Target, small ribosomal subunit protein eS24 from Caldisphaera (possibly one domain of it): MSKKINIDNDVYLEVLDEKENKLLERLEVYGIVHHELKSTPSRITLRKILSQAYSKDISQIFVKSIKTSYGQGISNVHIHIYNTPEFAKKYELKYIVDRNGGYTLEG
Starting binder, a nanobody (VHH) of 116 residues: EVQLVESGGGQVETGGSLRLSCQASGSISDIRFIAWFRQRPGKEREFVATIKWSGDSTTYGSSVKGRFTISRDNAKSTVYLQMNSLKPEDTAVYYCYAGIEDDFSWGQGTQVTVSS

Structure prediction before any mutation:
Amino acid sequence: MSKKINIDNDVYLEVLDEKENKLLERLEVYGIVHHELKSTPSRITLRKILSQAYSKDISQIFVKSIKTSYGQGISNVHIHIYNTPEFAKKYELKYIVDRNGGYTLEG
Amino acid sequence: EVQLVESGGGQVETGGSLRLSCQASGSISDIRFIAWFRQRPGKEREFVATIKWSGDSTTYGSSVKGRFTISRDNAKSTVYLQMNSLKPEDTAVYYCYAGIEDDFSWGQGTQVTVSS
């Protein structure tokens, strides 16, 4: 069975590959977000949902890329999930942290 | 920088079988997974099946599970979709999709028509 992670009504992430990156102490997650007739989910929304699904603090989770197929409601995603918040602070690149709204969410 | 070419579509009777091929070229070492999607008349593209590029891990959509089998021939850089017990509802354009590190690629599609 594929790992499906619900985001909203009829919006879900299908995790299609996971690869352990021992050098950077993180999990590389690859998949597709299905969002037919809806806008691409925000990086912040994805981080919140993945925090619950992987039982990791939000400061450990960053969306590296999310790229939507034109007109198809299908988005390719690449996500970093660090083993600890300390490794995220040590290894994650500033521009990725900035695109993700910082290590922690305010709101 | 990954190109995908589908083949094997055609017309077949209900209960019949077809095998689709998706040949990958270009920067194929960047591929994480290959998936098949289909677009039925008047519908959006829907997920059919996927295979990890580096292993035997496969996943199927509920409407095709048990009838379709996805497989890979590494020597030919080709992914296959074996479609058995075909139904009129399987009539669609079938698209190959490559998930790459931070990008994606679609093939042009191949028509499958299942007559009653």
């Amino acid at each position: 069975m594929s790992k499906k992670i619900n985001i909203d009504n009829d919006v879900y992430l299908e995790v299609l590959d996971e690869k352990e990156n021992k050098l950077l102490e993180r999990l590389e997650v690859y998949g597709i977000v299905h969002h037919e007739l809806k806008s691409t989910p925000s990086r912040i929304t994805l981080r919140k949902i993945l925090s619950q699904a992987y039982s990791k603090d939000i400061s450990q989770i960053f969306v590296k890329s999310i790229k939507t197929s034109y007109g198809q409601g299908i988005s390719n995603v690449h996500i970093h999930i660090y083993n600890t918040p300390e490794f995220a602070k040590k290894y994650e690149l500033k521009y990725i942290v900035d695109r993700n709204g910082g290590y922690t969410l305010e709101g | 920088e990954v190109q995908l070419v589908e083949s094997g579509g055609g017309q077949v009777e209900t209960g019949g079988s077809l095998r689709l091929s998706c040949q990958a070229s270009g920067s194929i070492s960047d591929i994480r997974f290959i998936a098949w999607f289909r677009q039925r008349p008047g519908k959006e593209r829907e997920f059919v099946a996927t295979i990890k590029w580096s292993g035997d891990s496969t996943t199927y959509g509920s409407s095709v599970k048990g009838r379709f089998t996805i497989s890979r021939d590494n020597a030919k850089s080709t992914v296959y979709l074996q479609m058995n017990s075909l139904k009129p509802e399987d009539t669609a354009v079938y698209y190959c999709y490559a998930g790459i590190e931070d990008d994606f690629s679609w093939g042009q599609g191949t028509q499958v028509t299942v007559s009653s």

Residues in both chains were numbered sequentially along the sequences shown, so the nanobody numbers do not follow an antibody scheme. The structures and the direction of every binding change described here came from computation, and no measurement has confirmed them.

The site on the target was a mostly stranded surface of mixed character. One part carried acidic residues, E14, D17 and E18, with the basic K19 close by. The middle was greasier, with L16, Y30, I32 and I74. Another part was basic and polar, with K64, S65, K67, N76 and H78. The loops added M1 and S2 at one edge and E36, L37, S69, G71 and Q72 elsewhere.

The starting nanobody met this surface with all three of its variable loops (CDRs) and part of its framework. In CDR1, R32 formed a salt bridge with the target's D17, although the like-charged K19 was also near, and F33 packed against L16 and I32. In CDR2, K52 formed a second salt bridge with D17, T50 touched L16, and T59 rested on M1 and S2. In CDR3, D102 and D103 paired with the target's K64 and K67, Y97 and E101 made hydrogen bonds, and F104 lay over K67, T68, S69 and N76. Framework residues F37, R45, F47 and W106 filled in around them, while E44 sat near the like-charged E36. This design was the first baseline. Each variant below was compared with the baseline of its moment and replaced it only if it was predicted to be superior.

The first variant carried the replacements T50S in CDR2 and F104D in CDR3. It was inferior by the score, so the baseline stood. S50 still packed on the target's L16, as T50 had. At 104, however, the broad contact with K67, T68, S69 and N76 shrank to N76 alone. A likely reason is that a small, charged aspartate could not replace the surface covered by an aromatic ring, though the two replacements were not tested apart.

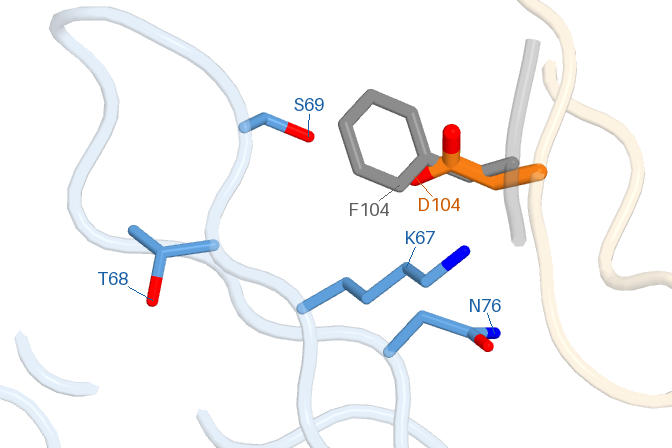
Close-up of F104D, with the old side chain gray, the new one orange and the target's K67, T68, S69 and N76 blue. These views use one predicted model apiece and draw its polar contacts as dashes; a bond that most other predictions lack is treated as absent in the text.

Next came R32M in CDR1 together with F104Y in CDR3. By the score this pair was also inferior, and the baseline was kept. Y104 packed on the same four target residues as F104 had. M32 still packed on Y30 but had no charge with which to hold D17, so the salt bridge was gone. That loss may have contributed, but the added hydroxyl at 104 cannot be ruled out.

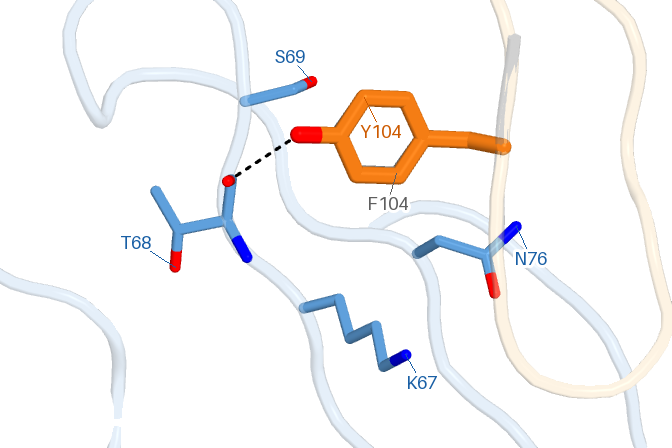
Close-up of F104Y beside the target's K67, T68, S69 and N76.

Another variant changed three CDR3 residues at once: Y97V, D102E and D103I. It was far inferior by the score, and the baseline did not move. In the baseline, Y97 packed on the target's I32 and hydrogen-bonded to N76, D102 bridged to K64 and bonded to S65 and H78, and D103 bridged to K67. The model gave no trustworthy placement for the variant, so its new contacts cannot be read. D103I did remove a negative charge that had faced a lysine, which plausibly hurt.

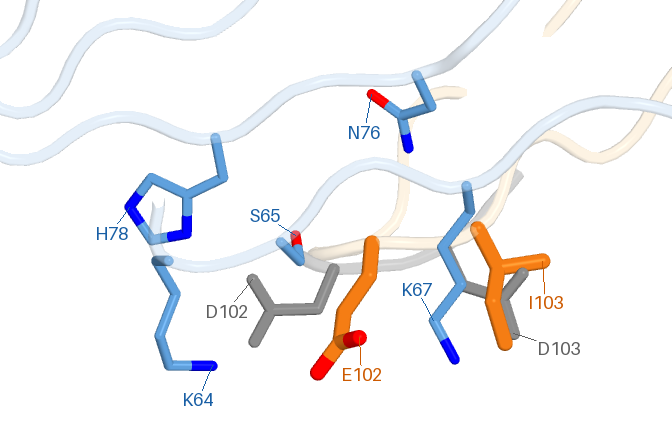
Close-up of D102E and D103I, with the target's K64, S65, K67, N76 and H78.

K52W in CDR2 and E101V in CDR3 were then tried together. The score put this variant far below the baseline, which was retained. K52 had held D17 through a salt bridge, while E101 had hydrogen-bonded to the target's Y30 and, through its backbone, to H78. Neither tryptophan nor valine carries a charge, so the D17 bridge could not have survived at 52. With no reliable pose, nothing more can be said about which replacement mattered.

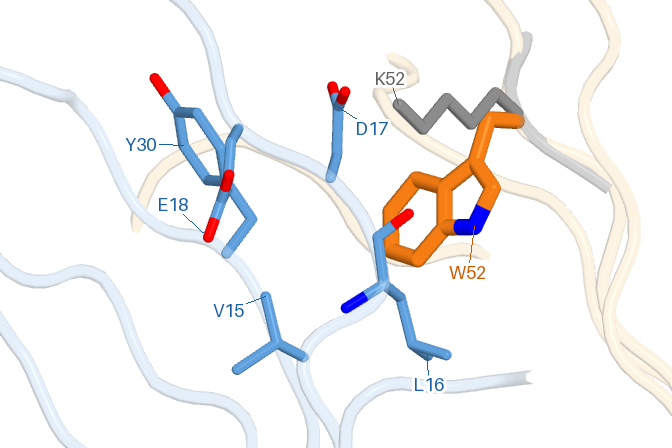
Close-up of K52W, laid onto the earlier design's pose, near the target's V15, L16, D17, E18 and Y30.

The following variant paired T50S with E101G. It was superior by the score and became the new baseline. S50 kept the contact with L16. At 101, the hydrogen bond to Y30, the packing on Y30 and H78 and the backbone bond to H78 all disappeared, leaving G101 only lightly in touch with that area. Neighbouring D102 exchanged its side-chain hydrogen bond to S65 for one from its backbone. The contact list, shorter at 101, does not explain the predicted gain.

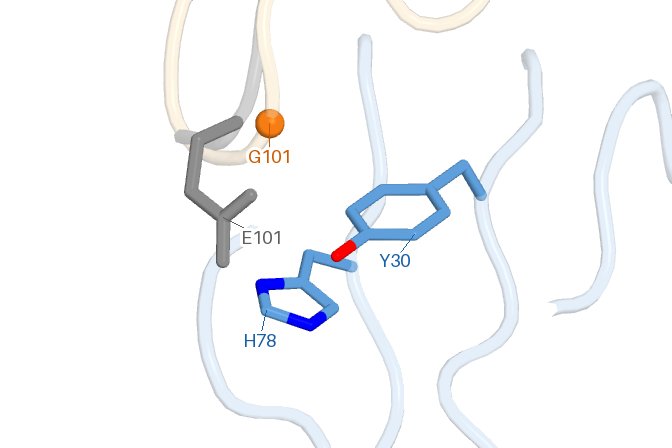
Close-up of E101G, with the target's Y30 and H78.

R32I and D102E were the next replacements, made on this new baseline. The result was far inferior by the score, and the baseline was unchanged. I32 still packed on the target's D17 and Y30 but lost the salt bridge with D17. E102 kept its bridge to K64 and its bond to H78, while its backbone bond moved from S65 to K67. Nearby, D103 lost its salt bridge with K67. Glutamate has the same charge as aspartate but is longer, and that extra length may have disturbed this crowded stretch.

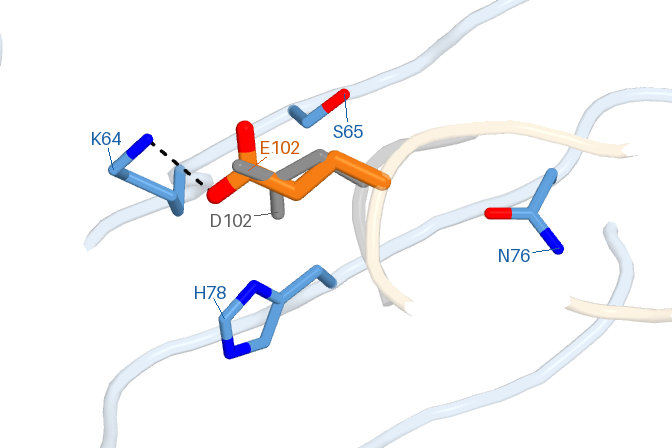
Close-up of D102E, with the target's K64, S65, N76 and H78.

A further variant combined D30S in CDR1 with S50T and G101E. It proved inferior by the score, and the baseline stayed in place. Two of these replacements restored the starting residues, and E101 regained its hydrogen bond to Y30, its packing and its backbone bond to H78. Residue 30 had no steady contact with the target before or after. The regained contacts thus did not bring a better prediction, which agrees with the earlier result for E101G without isolating it.

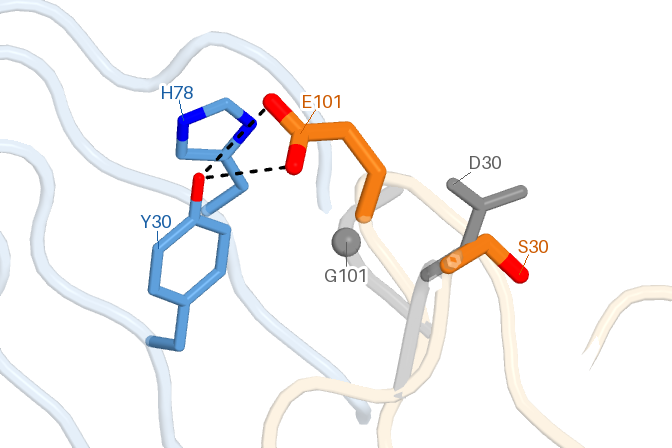
Close-up of G101E and D30S, with the target's Y30 and H78.

K52M, T59Q and D102A were introduced together. This variant was far inferior by the score, leaving the baseline as it was. M52 packed on D17 and Y30 but had no salt bridge to offer. Q59 hydrogen-bonded to the backbone of the target's S2 and gained a contact with L16. A102 merely grazed S65, K67 and N76, where D102 had bridged to K64 and bonded to S65 and H78. Losing charge at both 52 and 102 is a plausible cause, with the shares unknown.

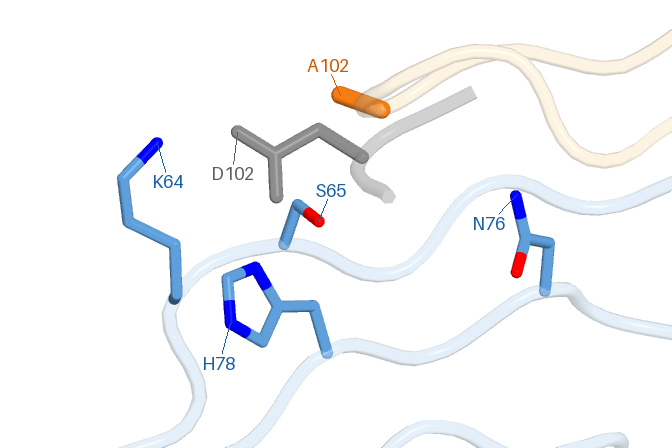
Close-up of D102A, with the target's K64, S65, N76 and H78.

S50I was next, again joined by D102E. The score ranked the pair far below the baseline, which carried on. I50 packed on L16 just as S50 had. E102 kept only its hydrogen bond to H78, losing the bridge to K64 and both its contacts with S65. F33 also let go of the target's Y30 and I32 and F37 of H34. The bulkier I50 and the longer E102 may each have shifted the fit, and the variant does not tell them apart.

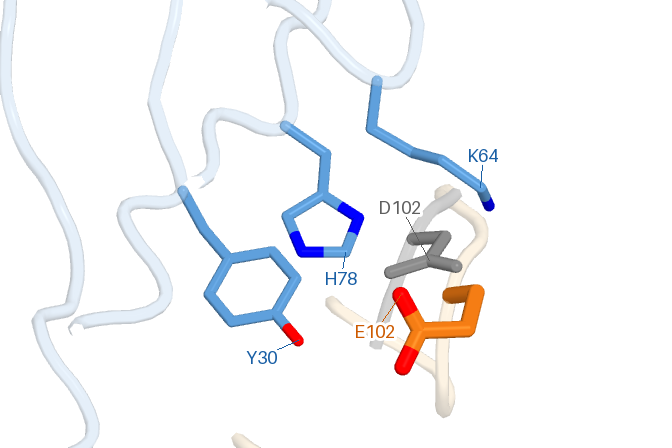
Close-up of D102E, with the old binder laid onto the new pose, near the target's Y30, K64 and H78.

Then R32M returned, this time with G101H. By the score the variant was far inferior, so no change was carried forward. M32 packed on K19 and Y30 but gave up the salt bridge with D17. H101 touched Y30, N76 and H78 as lightly as glycine had, and D102 lost its backbone bond to S65. The missing positive charge at 32 offers one reasonable explanation, though the new side chain at 101 may have added to the loss.

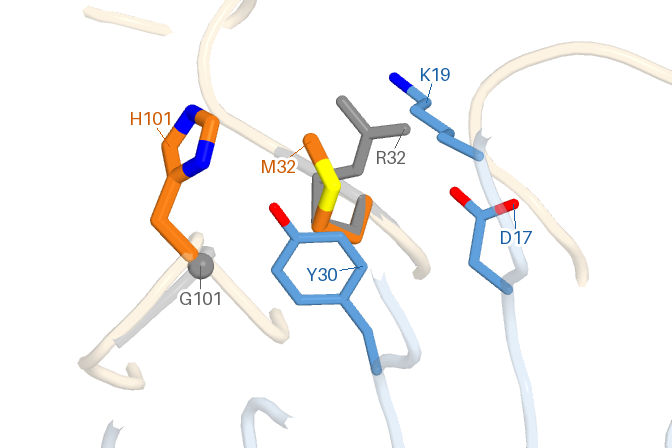
Close-up of R32M and G101H, with the target's D17, K19 and Y30.

D102Q and F104L were tested as a pair in CDR3. They left the variant far inferior by the score, and the baseline held. Q102 packed on K64 but could not form a salt bridge, and the bonds to S65 and H78 went too. L104 reached K67 and N76 but no longer T68 or S69. Loss of charge at 102 and of the aromatic ring at 104 both fit the result, and neither can be singled out.

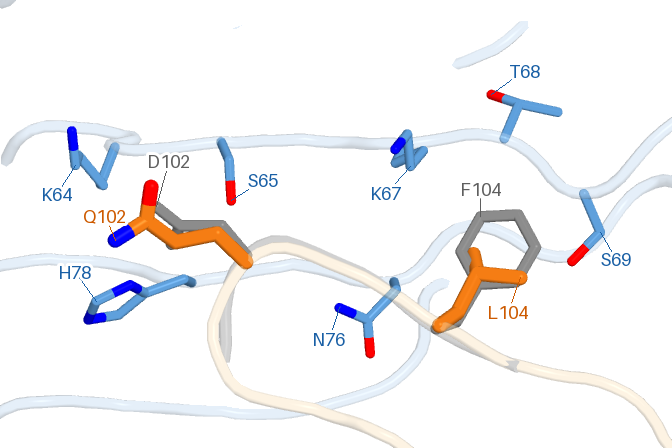
Close-up of D102Q and F104L, with the target's K64, S65, K67, T68, S69, N76 and H78.

One variant brought in K52E, S57G and G101R. It came out level with the baseline by the score and was not adopted. E52 now faced D17 with a like charge, and R32 lost its own salt bridge with D17 while gaining a hydrogen bond to Y30. S57 had only brushed M1 and S2, and G57 made no steady contact. R101 grazed Y30, S65, N76 and H78. Like charges at 52 should have been unfavourable, so something else in the set may have compensated, but the contacts do not show what.

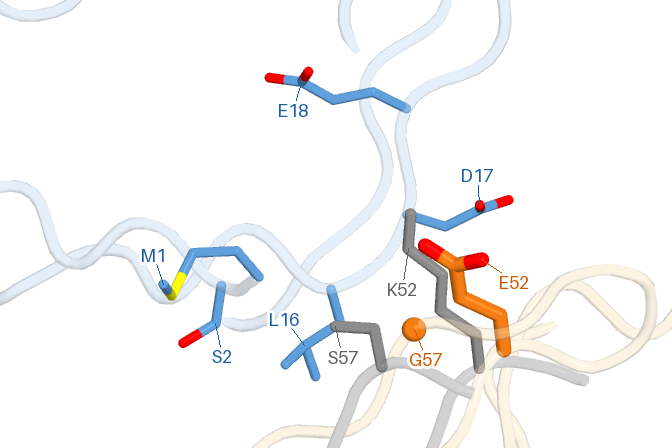
Close-up of K52E and S57G, with the target's M1, S2, L16, D17 and E18.

T59N, G101Y and D102H made up another variant. It was far inferior by the score, and the baseline remained. N59 increased its bonding to S2, and Y101 packed on Y30 and H78 and formed a backbone bond to H78. H102, though, packed only on K64, with the salt bridge and the bonds to S65 and H78 all lost. Extra contacts at 59 and 101 evidently did not offset the whole change. The loss of aspartate's negative charge is the likeliest single reason.

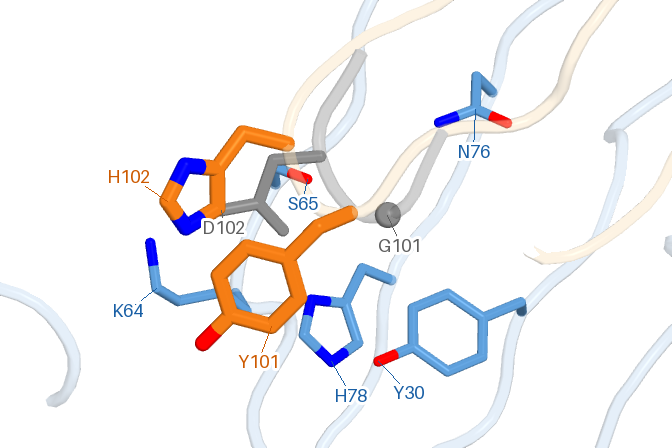
Close-up of D102H and G101Y, with the target's K64, S65, N76, H78 and Y30.

With F33H in CDR1 and T59N in CDR2, the next variant was far inferior by the score. The baseline was untouched. F33 had been packing on the target's L16, Y30, G31 and I32, and T59 had hydrogen-bonded to S2. No dependable pose was obtained for the variant. Histidine is more polar than phenylalanine and so probably suited this greasy patch less well, but T59N changed at the same time.

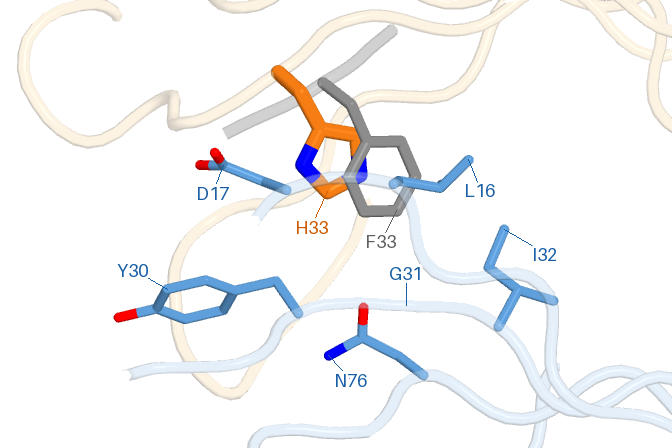
Close-up of F33H, with the target's L16, D17, Y30, G31, I32 and N76.

Three CDR2 replacements followed, K52R, D56N and S57G. Their variant was superior by the score and became the baseline. R52 kept the salt bridge and packing with D17, giving up only a contact with L16. Residue 56 had no steady contact with the target either way, and G57 lost the faint touch on M1 and S2. Arginine preserved the positive charge that D17 called for, but the contacts do not explain why the set was predicted to be better.

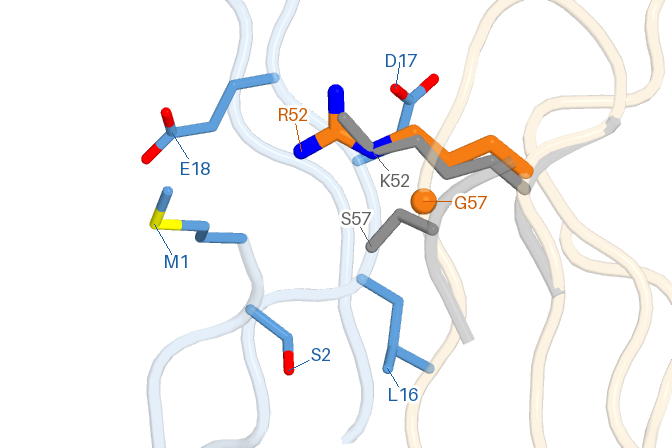
Close-up of K52R and S57G, with the target's M1, S2, L16, D17 and E18.

S54R in CDR2 and I100L in CDR3 were added to that design. The variant was superior by the score and took over as the baseline. R54, like S54, had no steady contact with the target, and L100 only skimmed N76, as I100 had. The one recorded gain was a backbone hydrogen bond from G101 to N76. This may have helped, but it is thin evidence, and the two replacements were never separated.

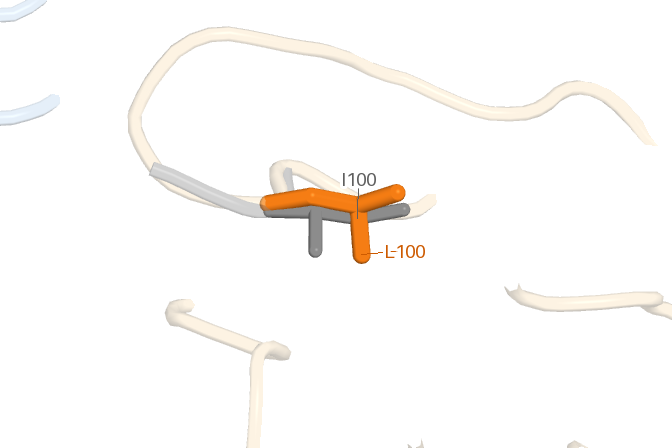
Close-up of I100L, where no target residue lay close enough to be drawn.

R32N, G101V and D102V were then combined. By the score this was far inferior, and the baseline was kept. N32 hydrogen-bonded to K19 and packed on Y30 but lost the bridge to D17. V101 moved its backbone bond from N76 to H78. V102 packed on S65 alone, without the bridge to K64 or the bonds to S65 and H78. Two charged partners had been lost together, which probably accounts for at least part of the drop.

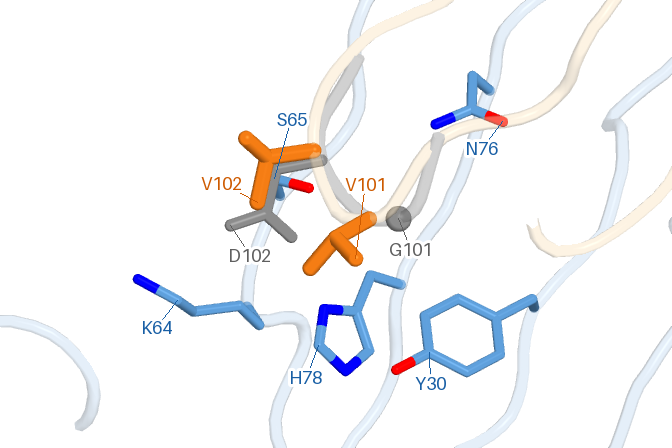
Close-up of D102V and G101V, with the target's Y30, K64, S65, N76 and H78.

D102V appeared again, now with R32K and T59M. This variant too was far inferior by the score, and the baseline did not change. Lysine kept the positive charge at 32, but valine removed the negative one that had faced K64, and T59M removed a side chain that had hydrogen-bonded to S2. As the model settled on no credible pose, the loss of charge at 102 is only a plausible cause.

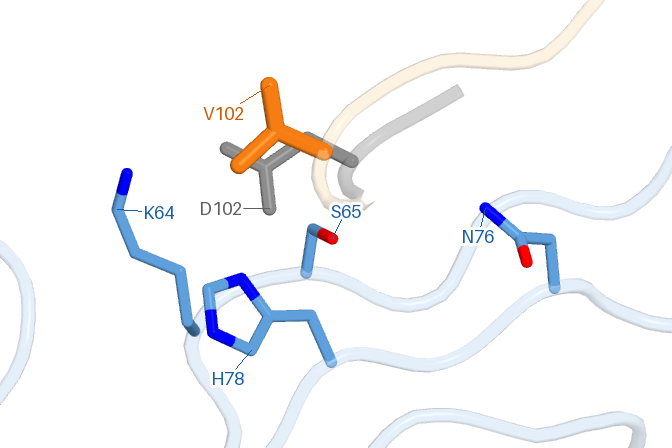
Close-up of D102V, with the target's K64, S65, N76 and H78.

The remaining variant joined R32Y to L100D. It was far inferior by the score, and the baseline stood. R32 had bridged to D17 and packed on Y30, whereas tyrosine is uncharged and could not keep that bridge. L100 had barely met N76, so few direct contacts were at stake there. No pose was firm enough to show where the new side chains went.

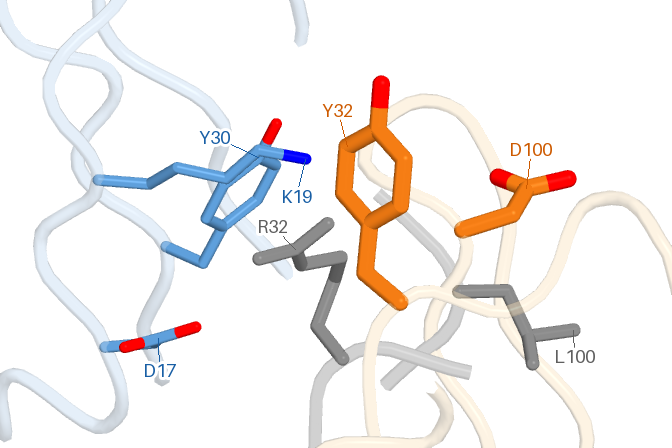
Close-up of R32Y and L100D, with the target's D17, K19 and Y30.

The best design overall was therefore the one that added S54R and I100L. Relative to the start it carried T50S, K52R, S54R, D56N, S57G, I100L and E101G, and it was far superior to the start by the score, with a confidently modelled interface.

Final design: EVQLVESGGGQVETGGSLRLSCQASGSISDIRFIAWFRQRPGKEREFVASIRWRGNGTTYGSSVKGRFTISRDNAKSTVYLQMNSLKPEDTAVYYCYAGLGDDFSWGQGTQVTVSS

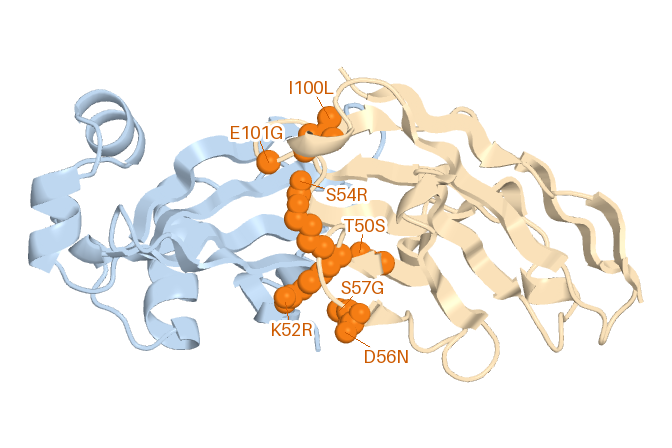
The whole final complex, with the target pale blue, the binder pale orange and the side chains that differ from the start shown as orange spheres.

Taken together, the predictions favoured a binder that matched the target's charges and covered its greasy centre. The most consistent position was 102 in CDR3. Glutamate, alanine, glutamine, histidine and valine all appeared there in far inferior variants, always with other replacements. Aspartate, short and negative, is thus the favoured choice opposite K64, S65 and H78. D103 probably serves K67 in the same way, though it was changed only once, within a set.

Near the target's D17, a positive side chain was favoured. Every variant that replaced R32 was inferior, even the one with lysine, though each carried other changes. At 52, arginine was in a superior set and uncharged residues were in far inferior ones. The level result with glutamate, also in a set, keeps that lesson tentative.

For the greasy and aromatic contacts, the predictions favoured phenylalanine at 33, over L16, Y30 and I32, and at 104, over K67, T68, S69 and N76. Aspartate, tyrosine and leucine at 104 all came in inferior variants. At 50, a small serine touching L16 was enough. Glycine at 101 belonged to a superior pair, and larger residues there brought no predicted gain, even when they added contacts. What to avoid, on this evidence, is losing the negative charge or changing the length at 102, giving up the positive charge facing D17, and judging a replacement by its number of contacts alone.